# Fitting a minibinder to a DUF2007 domain

The DUF2007 domain-containing protein from Brumimicrobium posed a mixed chemical problem. Its site combined a greasy, tryptophan-bearing helix, a loop leading into acidic residues, and a strand with hydrophobic side chains. A binder had to cover the oily surfaces without leaving buried polar groups unpaired.

Target sequence: MWKKIKDWIQKILPNNTEFEKNRLVYRTSQSHLASIMKLKLEEEGIQVILINKMDSSYNNFGQIELYVHQNDVIRAKYIIEKPHE

Starting binder, with 94 residues and three helices: SPPTEEEEEELREMKAMIRKNKVAIAKLRKLLRQLRRAGDPGNRKFIRKTEKALALYIGVNIILRLLMRAIRNGDEEAHEAAMAAIKALDAFAN

Co-folded model of the target and the binder:
Amino acid sequence: MWKKIKDWIQKILPNNTEFEKNRLVYRTSQSHLASIMKLKLEEEGIQVILINKMDSSYNNFGQIELYVHQNDVIRAKYIIEKPHE
Amino acid sequence: SPPTEEEEEELREMKAMIRKNKVAIAKLRKLLRQLRRAGDPGNRKFIRKTEKALALYIGVNIILRLLMRAIRNGDEEAHEAAMAAIKALDAFAN
């Protein structure tokens, strides 16, 4: 009985690494810069997760963070670092 | 009557799993708080995914506690409740 229930639990619980597949690609204290960069990445078909980290006193700079899936990191960094003359 | 040696091992495994799941639950609650604080409609899909994961972990821990009660006390009602909860949580997961 217990062995079957253990196997079922492993089947239905999400993989812990699934929630760690997102990578930080941009951090700013200015919400308008985060919004502009998010739109820029989305124009290129990259899904962006925006997080507000209000509970860090040592991190007053960079309160807004943009995360992308690990498969998009290289492309996202290219877009972010691309000069716009 | 007291639990058998096998049942004592099962109880230890259940307790360890509850502790591990509590860590996952705390992490998911923190992530959910941060996602919601951002106020971004673009987070909607990931919020739903995170909410589902949180519900699954909480549901599993409820089931584990019912199973442990069933073993410790010979509680047939707790065993039946655990089996019903497994069916409900499986339906929710799928």

All structures and binding effects described here were computed by structure prediction, not measured in a laboratory. Each trial changed the parent sequence, meaning the best binder up to that point.

## Trial 1: p.Leu28Asp, p.Leu31Phe and p.His79Phe

On the binder's first helix, Leu28 rested against target Phe19, while Leu31 grazed target Phe19 and Ile51. His79, on the third helix, had no steady contact. Predicted binding after these changes was stronger, and the variant became the parent sequence.

Asp28 hydrogen-bonded to the backbone of target Glu18 and Phe19, and Phe31 packed against both. A carboxylate suits the exposed amides at the start of a helix, and a ring covers more surface than leucine, so either could have helped. Phe79 stayed off the interface.

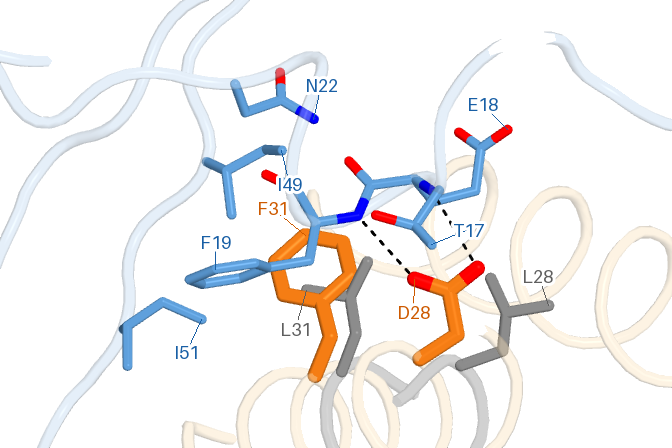
Changes p.Leu28Asp and p.Leu31Phe (old side chains gray, new orange) near target Thr17, Glu18, Phe19 and Ile51 (blue). The close-ups each come from a single predicted structure, whose polar contacts are dashed; the text goes by what most predictions agree on, which may be fewer bonds.

## Trial 2: p.Arg37Lys, p.Phe46Met and p.Tyr57Trp

Binder Arg37 had no steady partner. On the second helix, Phe46 touched target Ile49, and Tyr57 touched target Leu13 and Pro14. The binder carrying these changes was predicted to outperform the parent sequence, and replaced it.

Trp57 extended its reach to target Asn16 and Thr17, Met46 kept the existing contact, and Lys37 only brushed the target. The broad indole lying along the loop was a plausible contributor, though it was not tested alone.

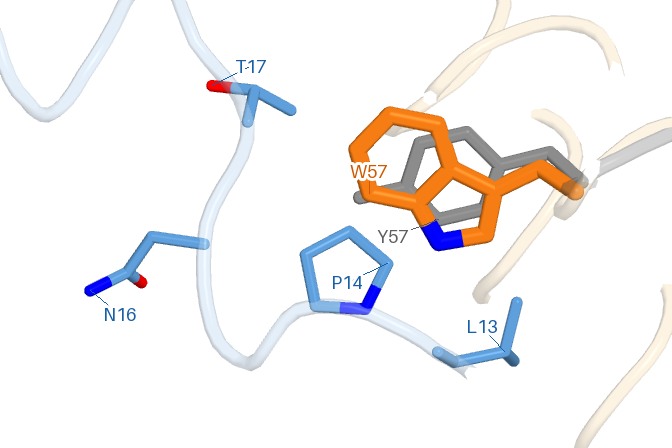
Change p.Tyr57Trp beside target Leu13, Pro14, Asn16 and Thr17.

## Trial 3: p.Glu10Asp, p.Gln34Met and p.Trp57Phe

On the first helix, Glu10 touched target Trp2 and Gln34 touched target Ile51, while Trp57 covered the loop. The variant was expected to be less able to bind, and was dropped.

Asp10 and Met34 kept those partners, but Phe57 fell short of target Asn16 and Thr17. The smaller ring may explain the loss.

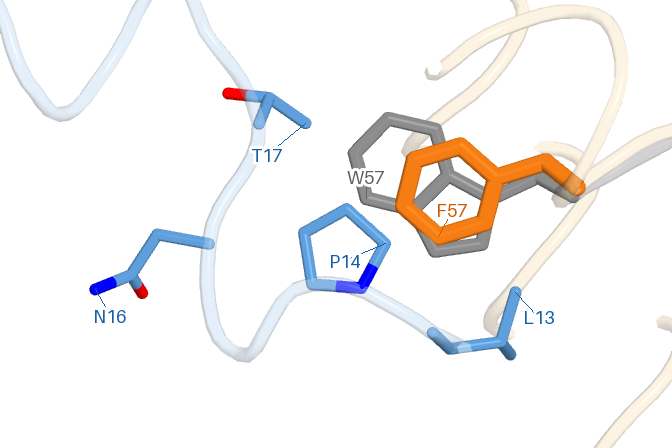
Change p.Trp57Phe beside target Leu13, Pro14, Asn16 and Thr17.

## Trial 4: p.Ala38Val, p.Met83Tyr and p.Ile86Tyr

Binder Ala38 sat against target Leu50 and Ile51. On the third helix, Met83 grazed target Ile5, and Ile86 met target Ile5 and Trp8. Under these changes, computed affinity moved downward, so the parent sequence stayed.

Tyr86 lost target Ile5, Tyr83 found no steady partner, and Val38 added target Asn52 while its neighbours lost strand contacts. The extra bulk probably fitted poorly.

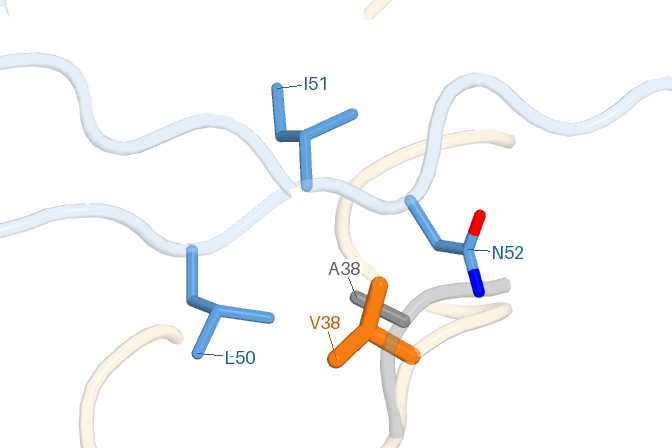
Change p.Ala38Val beside target Leu50, Ile51 and Asn52.

## Trial 5: p.Met14Ile and p.Ala93Tyr

Binder Met14 and Ala93 touched opposite ends of the target's greasy helix, at Trp2 and Ile12. Introduced into the parent sequence, the pair produced essentially no net change in predicted binding and was not kept.

Both replacements retained their partners, and gains and losses elsewhere may have cancelled out.

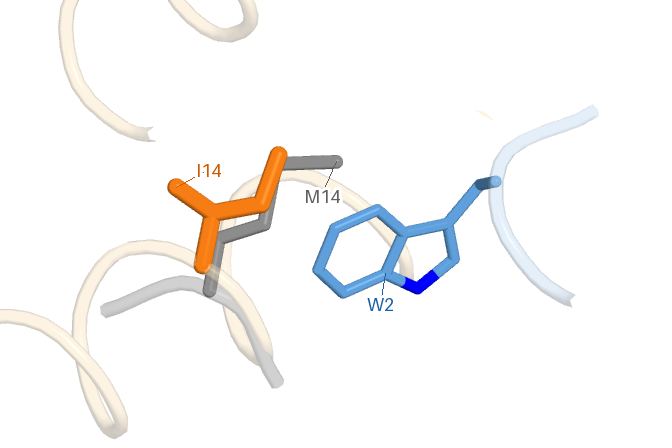
Change p.Met14Ile beside target Trp2.

## Trial 6: p.Lys27His, p.Asp28Tyr and p.Leu56Val

Binder Lys27 formed a salt bridge with target Glu20, Asp28 bonded to the nearby backbone, and Leu56 skimmed target Ile12 and Leu13. The changes rendered the binder far less potent in the prediction, and were discarded.

His27 lost the salt bridge and Tyr28 the hydrogen bonds. Val56 packed against target Ile12, Leu13 and Pro14, but that apparently could not replace the polar pairing.

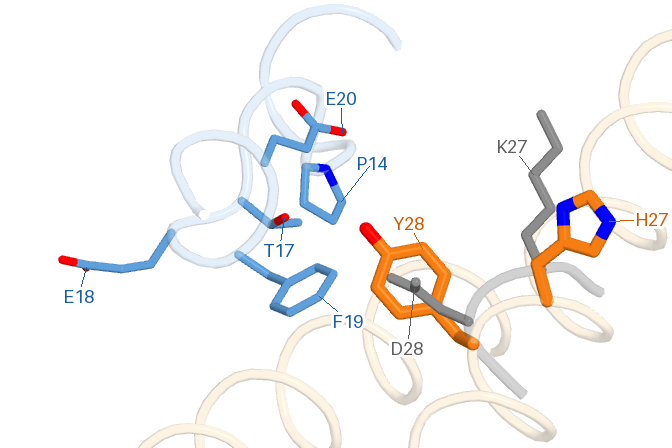
Changes p.Asp28Tyr and p.Lys27His near target Thr17, Glu18, Phe19 and Glu20.

## Trial 7: p.Leu64Phe and p.Ile86Trp

Binder Leu64 lay against target Trp2 and Ile9, and binder Ile86 against target Ile5 and Trp8. Modelled binding after these changes was weaker, and neither was retained.

Phe64 kept the same partners and Trp86 added target Met1 and Lys4, but binder Leu89 lost target Ile12. The contacts did not clearly explain the decline, although crowding was possible.

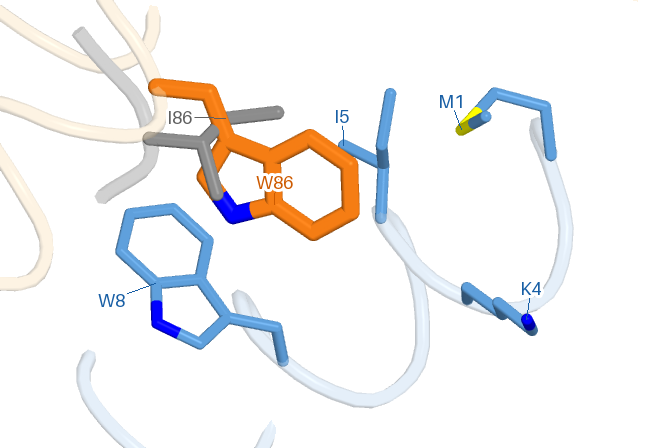
Change p.Ile86Trp beside target Met1, Lys4, Ile5 and Trp8.

## Trial 8: p.Met14Phe, p.Phe31Ile and p.Ala38Asn

Along the first helix, Met14 touched target Trp2, Phe31 covered target Glu18 and Phe19, and Ala38 met the strand. This variant was predicted to underperform the parent sequence by a wide margin, and was dropped.

Asn38 hydrogen-bonded to target Asn52, but Ile31 scarcely reached target Phe19. Phe14 touched target Trp2 and Lys6, while binder Glu13 and Met17 lost that tryptophan. Adding one ring and removing another may both have hurt.

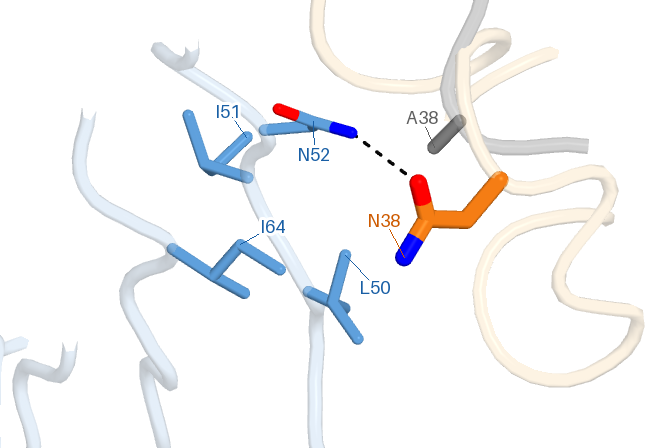
Change p.Ala38Asn near target Leu50, Ile51 and Asn52.

## Trial 9: p.Gln34Phe, p.Leu89Met and p.Asp90Gly

Binder Gln34 touched target Ile51. On the third helix, Leu89 packed against target Trp8 and Ile12, and Asp90 hydrogen-bonded to that tryptophan. The variant was expected to bind less well, and was set aside.

Phe34 added target Lys53, but binder Met89, Gly90 and Ile63 all lacked contact with target Trp8. Uncovering its indole was the likely cost.

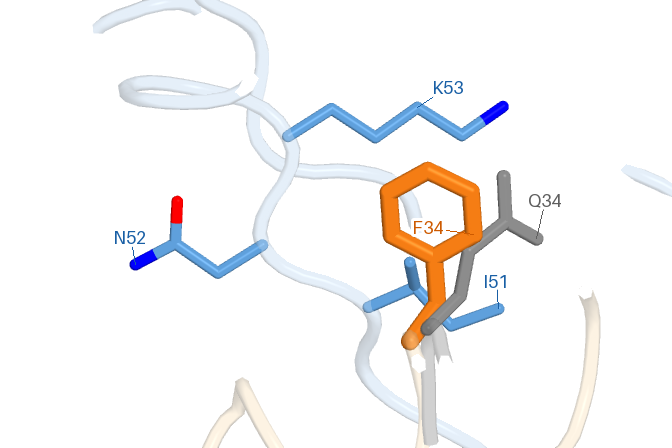
Change p.Gln34Phe beside target Ile51, Asn52 and Lys53.

## Trial 10: p.Asn43Tyr, p.Trp57Tyr and p.Leu89Met

Binder Asn43 bonded to the backbone of target Leu50, Trp57 spanned the loop, and Leu89 met target Trp8 and Ile12. Under these changes, predicted affinity fell, so the parent sequence stood.

Tyr43 preserved the bond and Met89 the packing. However, Tyr57 missed target Asn16 and Thr17, and binder Asp40 lost its salt bridge to target Lys38. Either loss could have mattered.

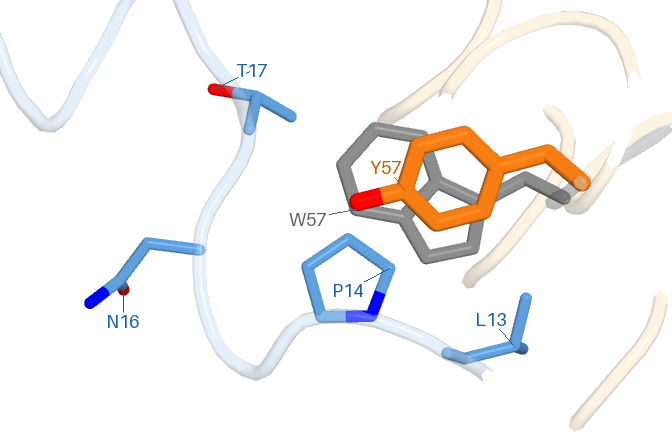
Change p.Trp57Tyr beside target Leu13, Pro14, Asn16 and Thr17.

## Trial 11: p.Met14Val, p.Phe31Met and p.Lys49Tyr

Binder Met14 touched target Trp2, Phe31 met target Glu18 and Phe19, and Lys49 leaned on the same glutamate. Together, the changes produced a loss in computed binding and were not kept.

Val14 and Tyr49 retained their partners. Met31 lost target Glu18, and binder Asp28 lost its bond to that residue's backbone, suggesting that the phenyl ring had supported its polar neighbour.

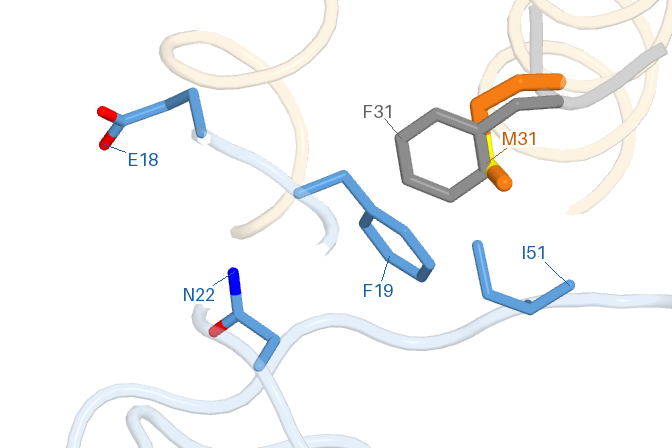
Change p.Phe31Met near target Glu18, Phe19, Asn22 and Ile51.

## Trial 12: p.Glu13Gly, p.Leu35Ala and p.Asn43Gly

Binder Glu13 hydrogen-bonded to target Trp2 and paired with target Lys6. Binder Leu35 and Asn43 held the target strand at Ile51 and Leu50. The changes were predicted to render the binder far less potent, and were discarded.

All three shortened residues largely let go of the target. Glycine also destabilizes helices, which may have compounded the loss.

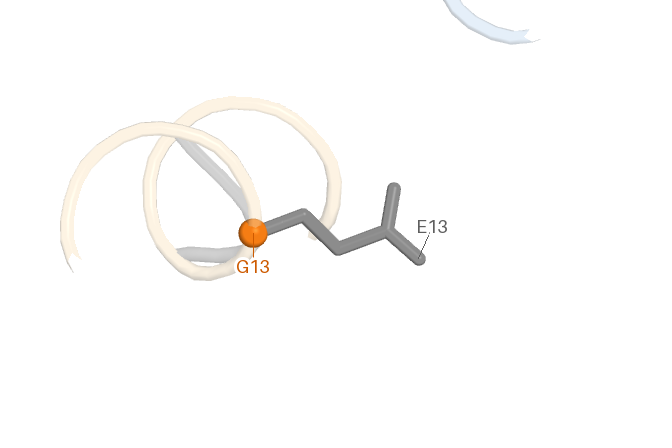
Change p.Glu13Gly, with the old binder overlaid on the new pose and no target residue near enough to draw.

## Trial 13: p.Glu13Val, p.Ala53Thr and p.Trp57Met

Binder Glu13 engaged target Trp2 and Lys6, Ala53 grazed target Pro14 and Glu18, and Trp57 covered the loop. Predicted binding afterwards was about the same, and the parent sequence remained.

Val13 kept only its packing against target Trp2, and Met57 reached only target Leu13. Thr53 packed against target Pro14 and hydrogen-bonded to target Glu18, perhaps compensating for both.

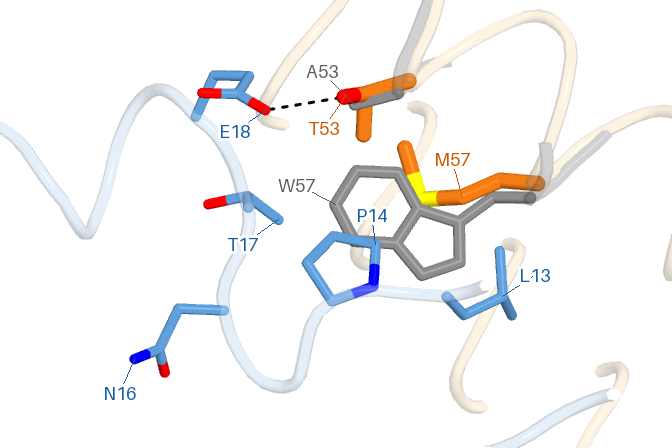
Changes p.Trp57Met and p.Ala53Thr near target Leu13, Pro14 and Glu18.

## Trial 14: p.Asp28Leu, p.Met46Phe and p.Trp57Tyr

These changes restored starting residues where binder Asp28 bonded to the target backbone, Met46 touched target Ile49, and Trp57 lay along the loop. The resulting binder greatly underperformed the parent sequence in modelled binding, and was dropped.

Phe46 added target Gln47, and Tyr57 bonded to the backbone of target Pro14 but covered less loop. Leu28 touched target Phe19 without hydrogen bonds. As in trial 6, losing the carboxylate probably contributed.

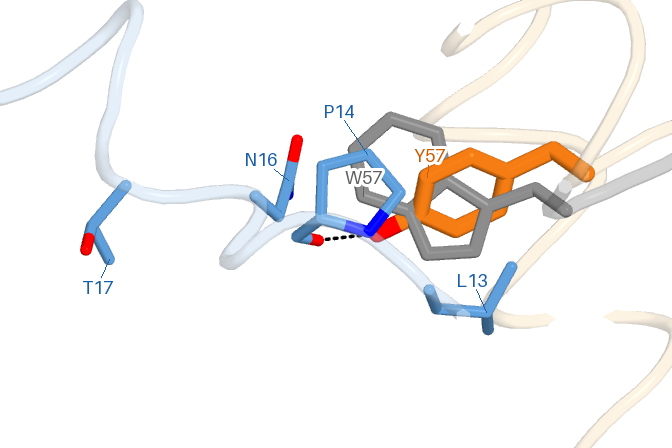
Change p.Trp57Tyr near target Leu13, Pro14, Asn16 and Thr17.

## Trial 15: p.Glu10Asp and p.Leu35Met

Binder Glu10 touched target Trp2, and binder Leu35 touched target Ile51. The variant was expected to be better able to bind, and became the parent sequence.

Asp10 kept its partner, while Met35 switched to target Ile49, which binder Phe31 now reached too. Flexible methionine may have improved the fit against the strand, though neither change was isolated.

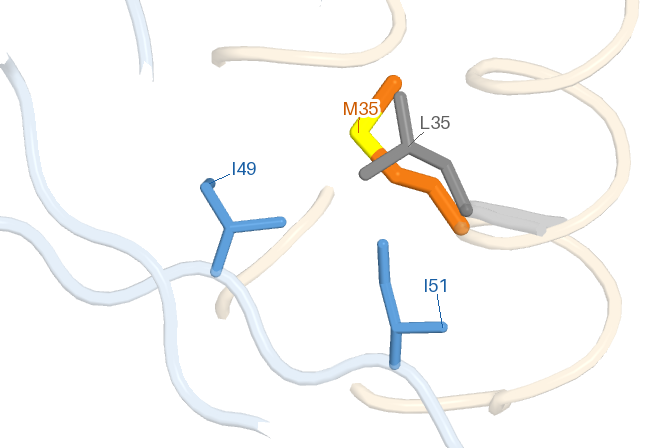
Change p.Leu35Met beside target Ile49 and Ile51.

## Trial 16: p.Glu13Tyr, p.Lys27Asn and p.Asn43Leu

Binder Glu13 and Lys27 formed salt bridges with target Lys6 and Glu20, and binder Asn43 bonded to the backbone of target Leu50. Under these changes, computed affinity dropped sharply, and none was kept.

Tyr13 packed against target Trp2 and Lys6, Asn27 against target Phe19, and Leu43 against target Ile49. Packing alone apparently could not replace polar bonds at all three sites.

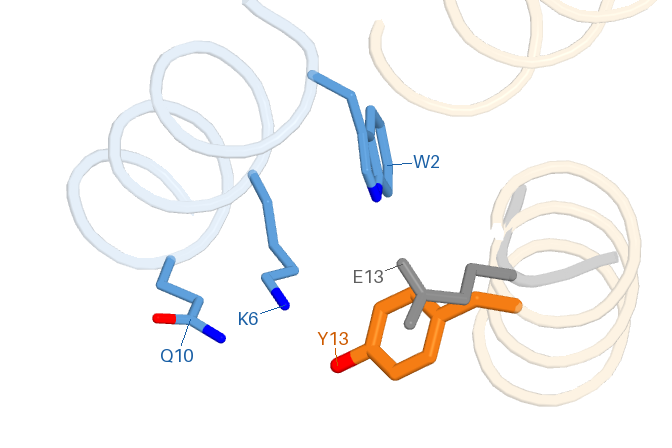
Change p.Glu13Tyr near target Trp2, Lys6 and Gln10.

## What this target wants from a binder

The best design combined the changes from trials 1, 2 and 15. It was predicted to bind far better than the starting binder, with a confidently modelled interface.

Final sequence: SPPTEEEEEDLREMKAMIRKNKVAIAKDRKFLRQMRKAGDPGNRKMIRKTEKALALWIGVNIILRLLMRAIRNGDEEAFEAAMAAIKALDAFAN

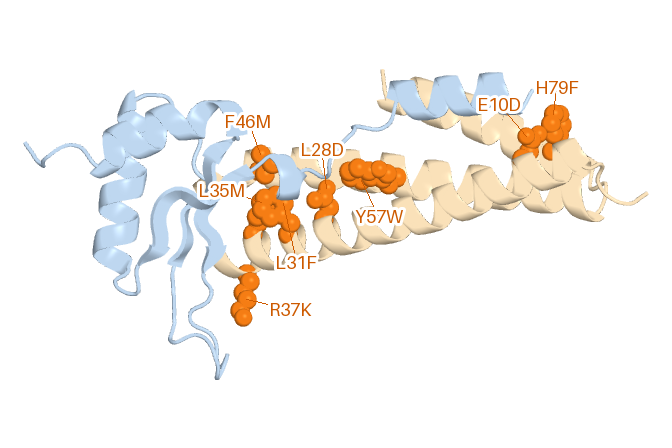
The final complex, with the target pale blue, the binder pale orange and side chains that differ from the start as orange spheres.

Because changes came in groups, preferences at single positions remained inferences. Around target Glu18 to Glu20, the predictions favored a positive charge at binder position 27, a backbone-binding aspartate at 28 and an aromatic ring at 31. Along the loop they favored binder Trp57, although methionine matched it when accompanied by Thr53 and Val13. Against the strand they favored flexible Met35, small Ala38 and hydrogen-bonding Asn43 on the binder.

The target's greasy helix was best served by nonaromatic hydrophobic side chains at binder positions 14, 17, 64, 86 and 89, with binder Glu13 and Asp90 bonding to its tryptophans. The predictions disfavored designs that put large rings at 86, cut contacting residues down to glycine, or gave up several polar bonds for packing alone.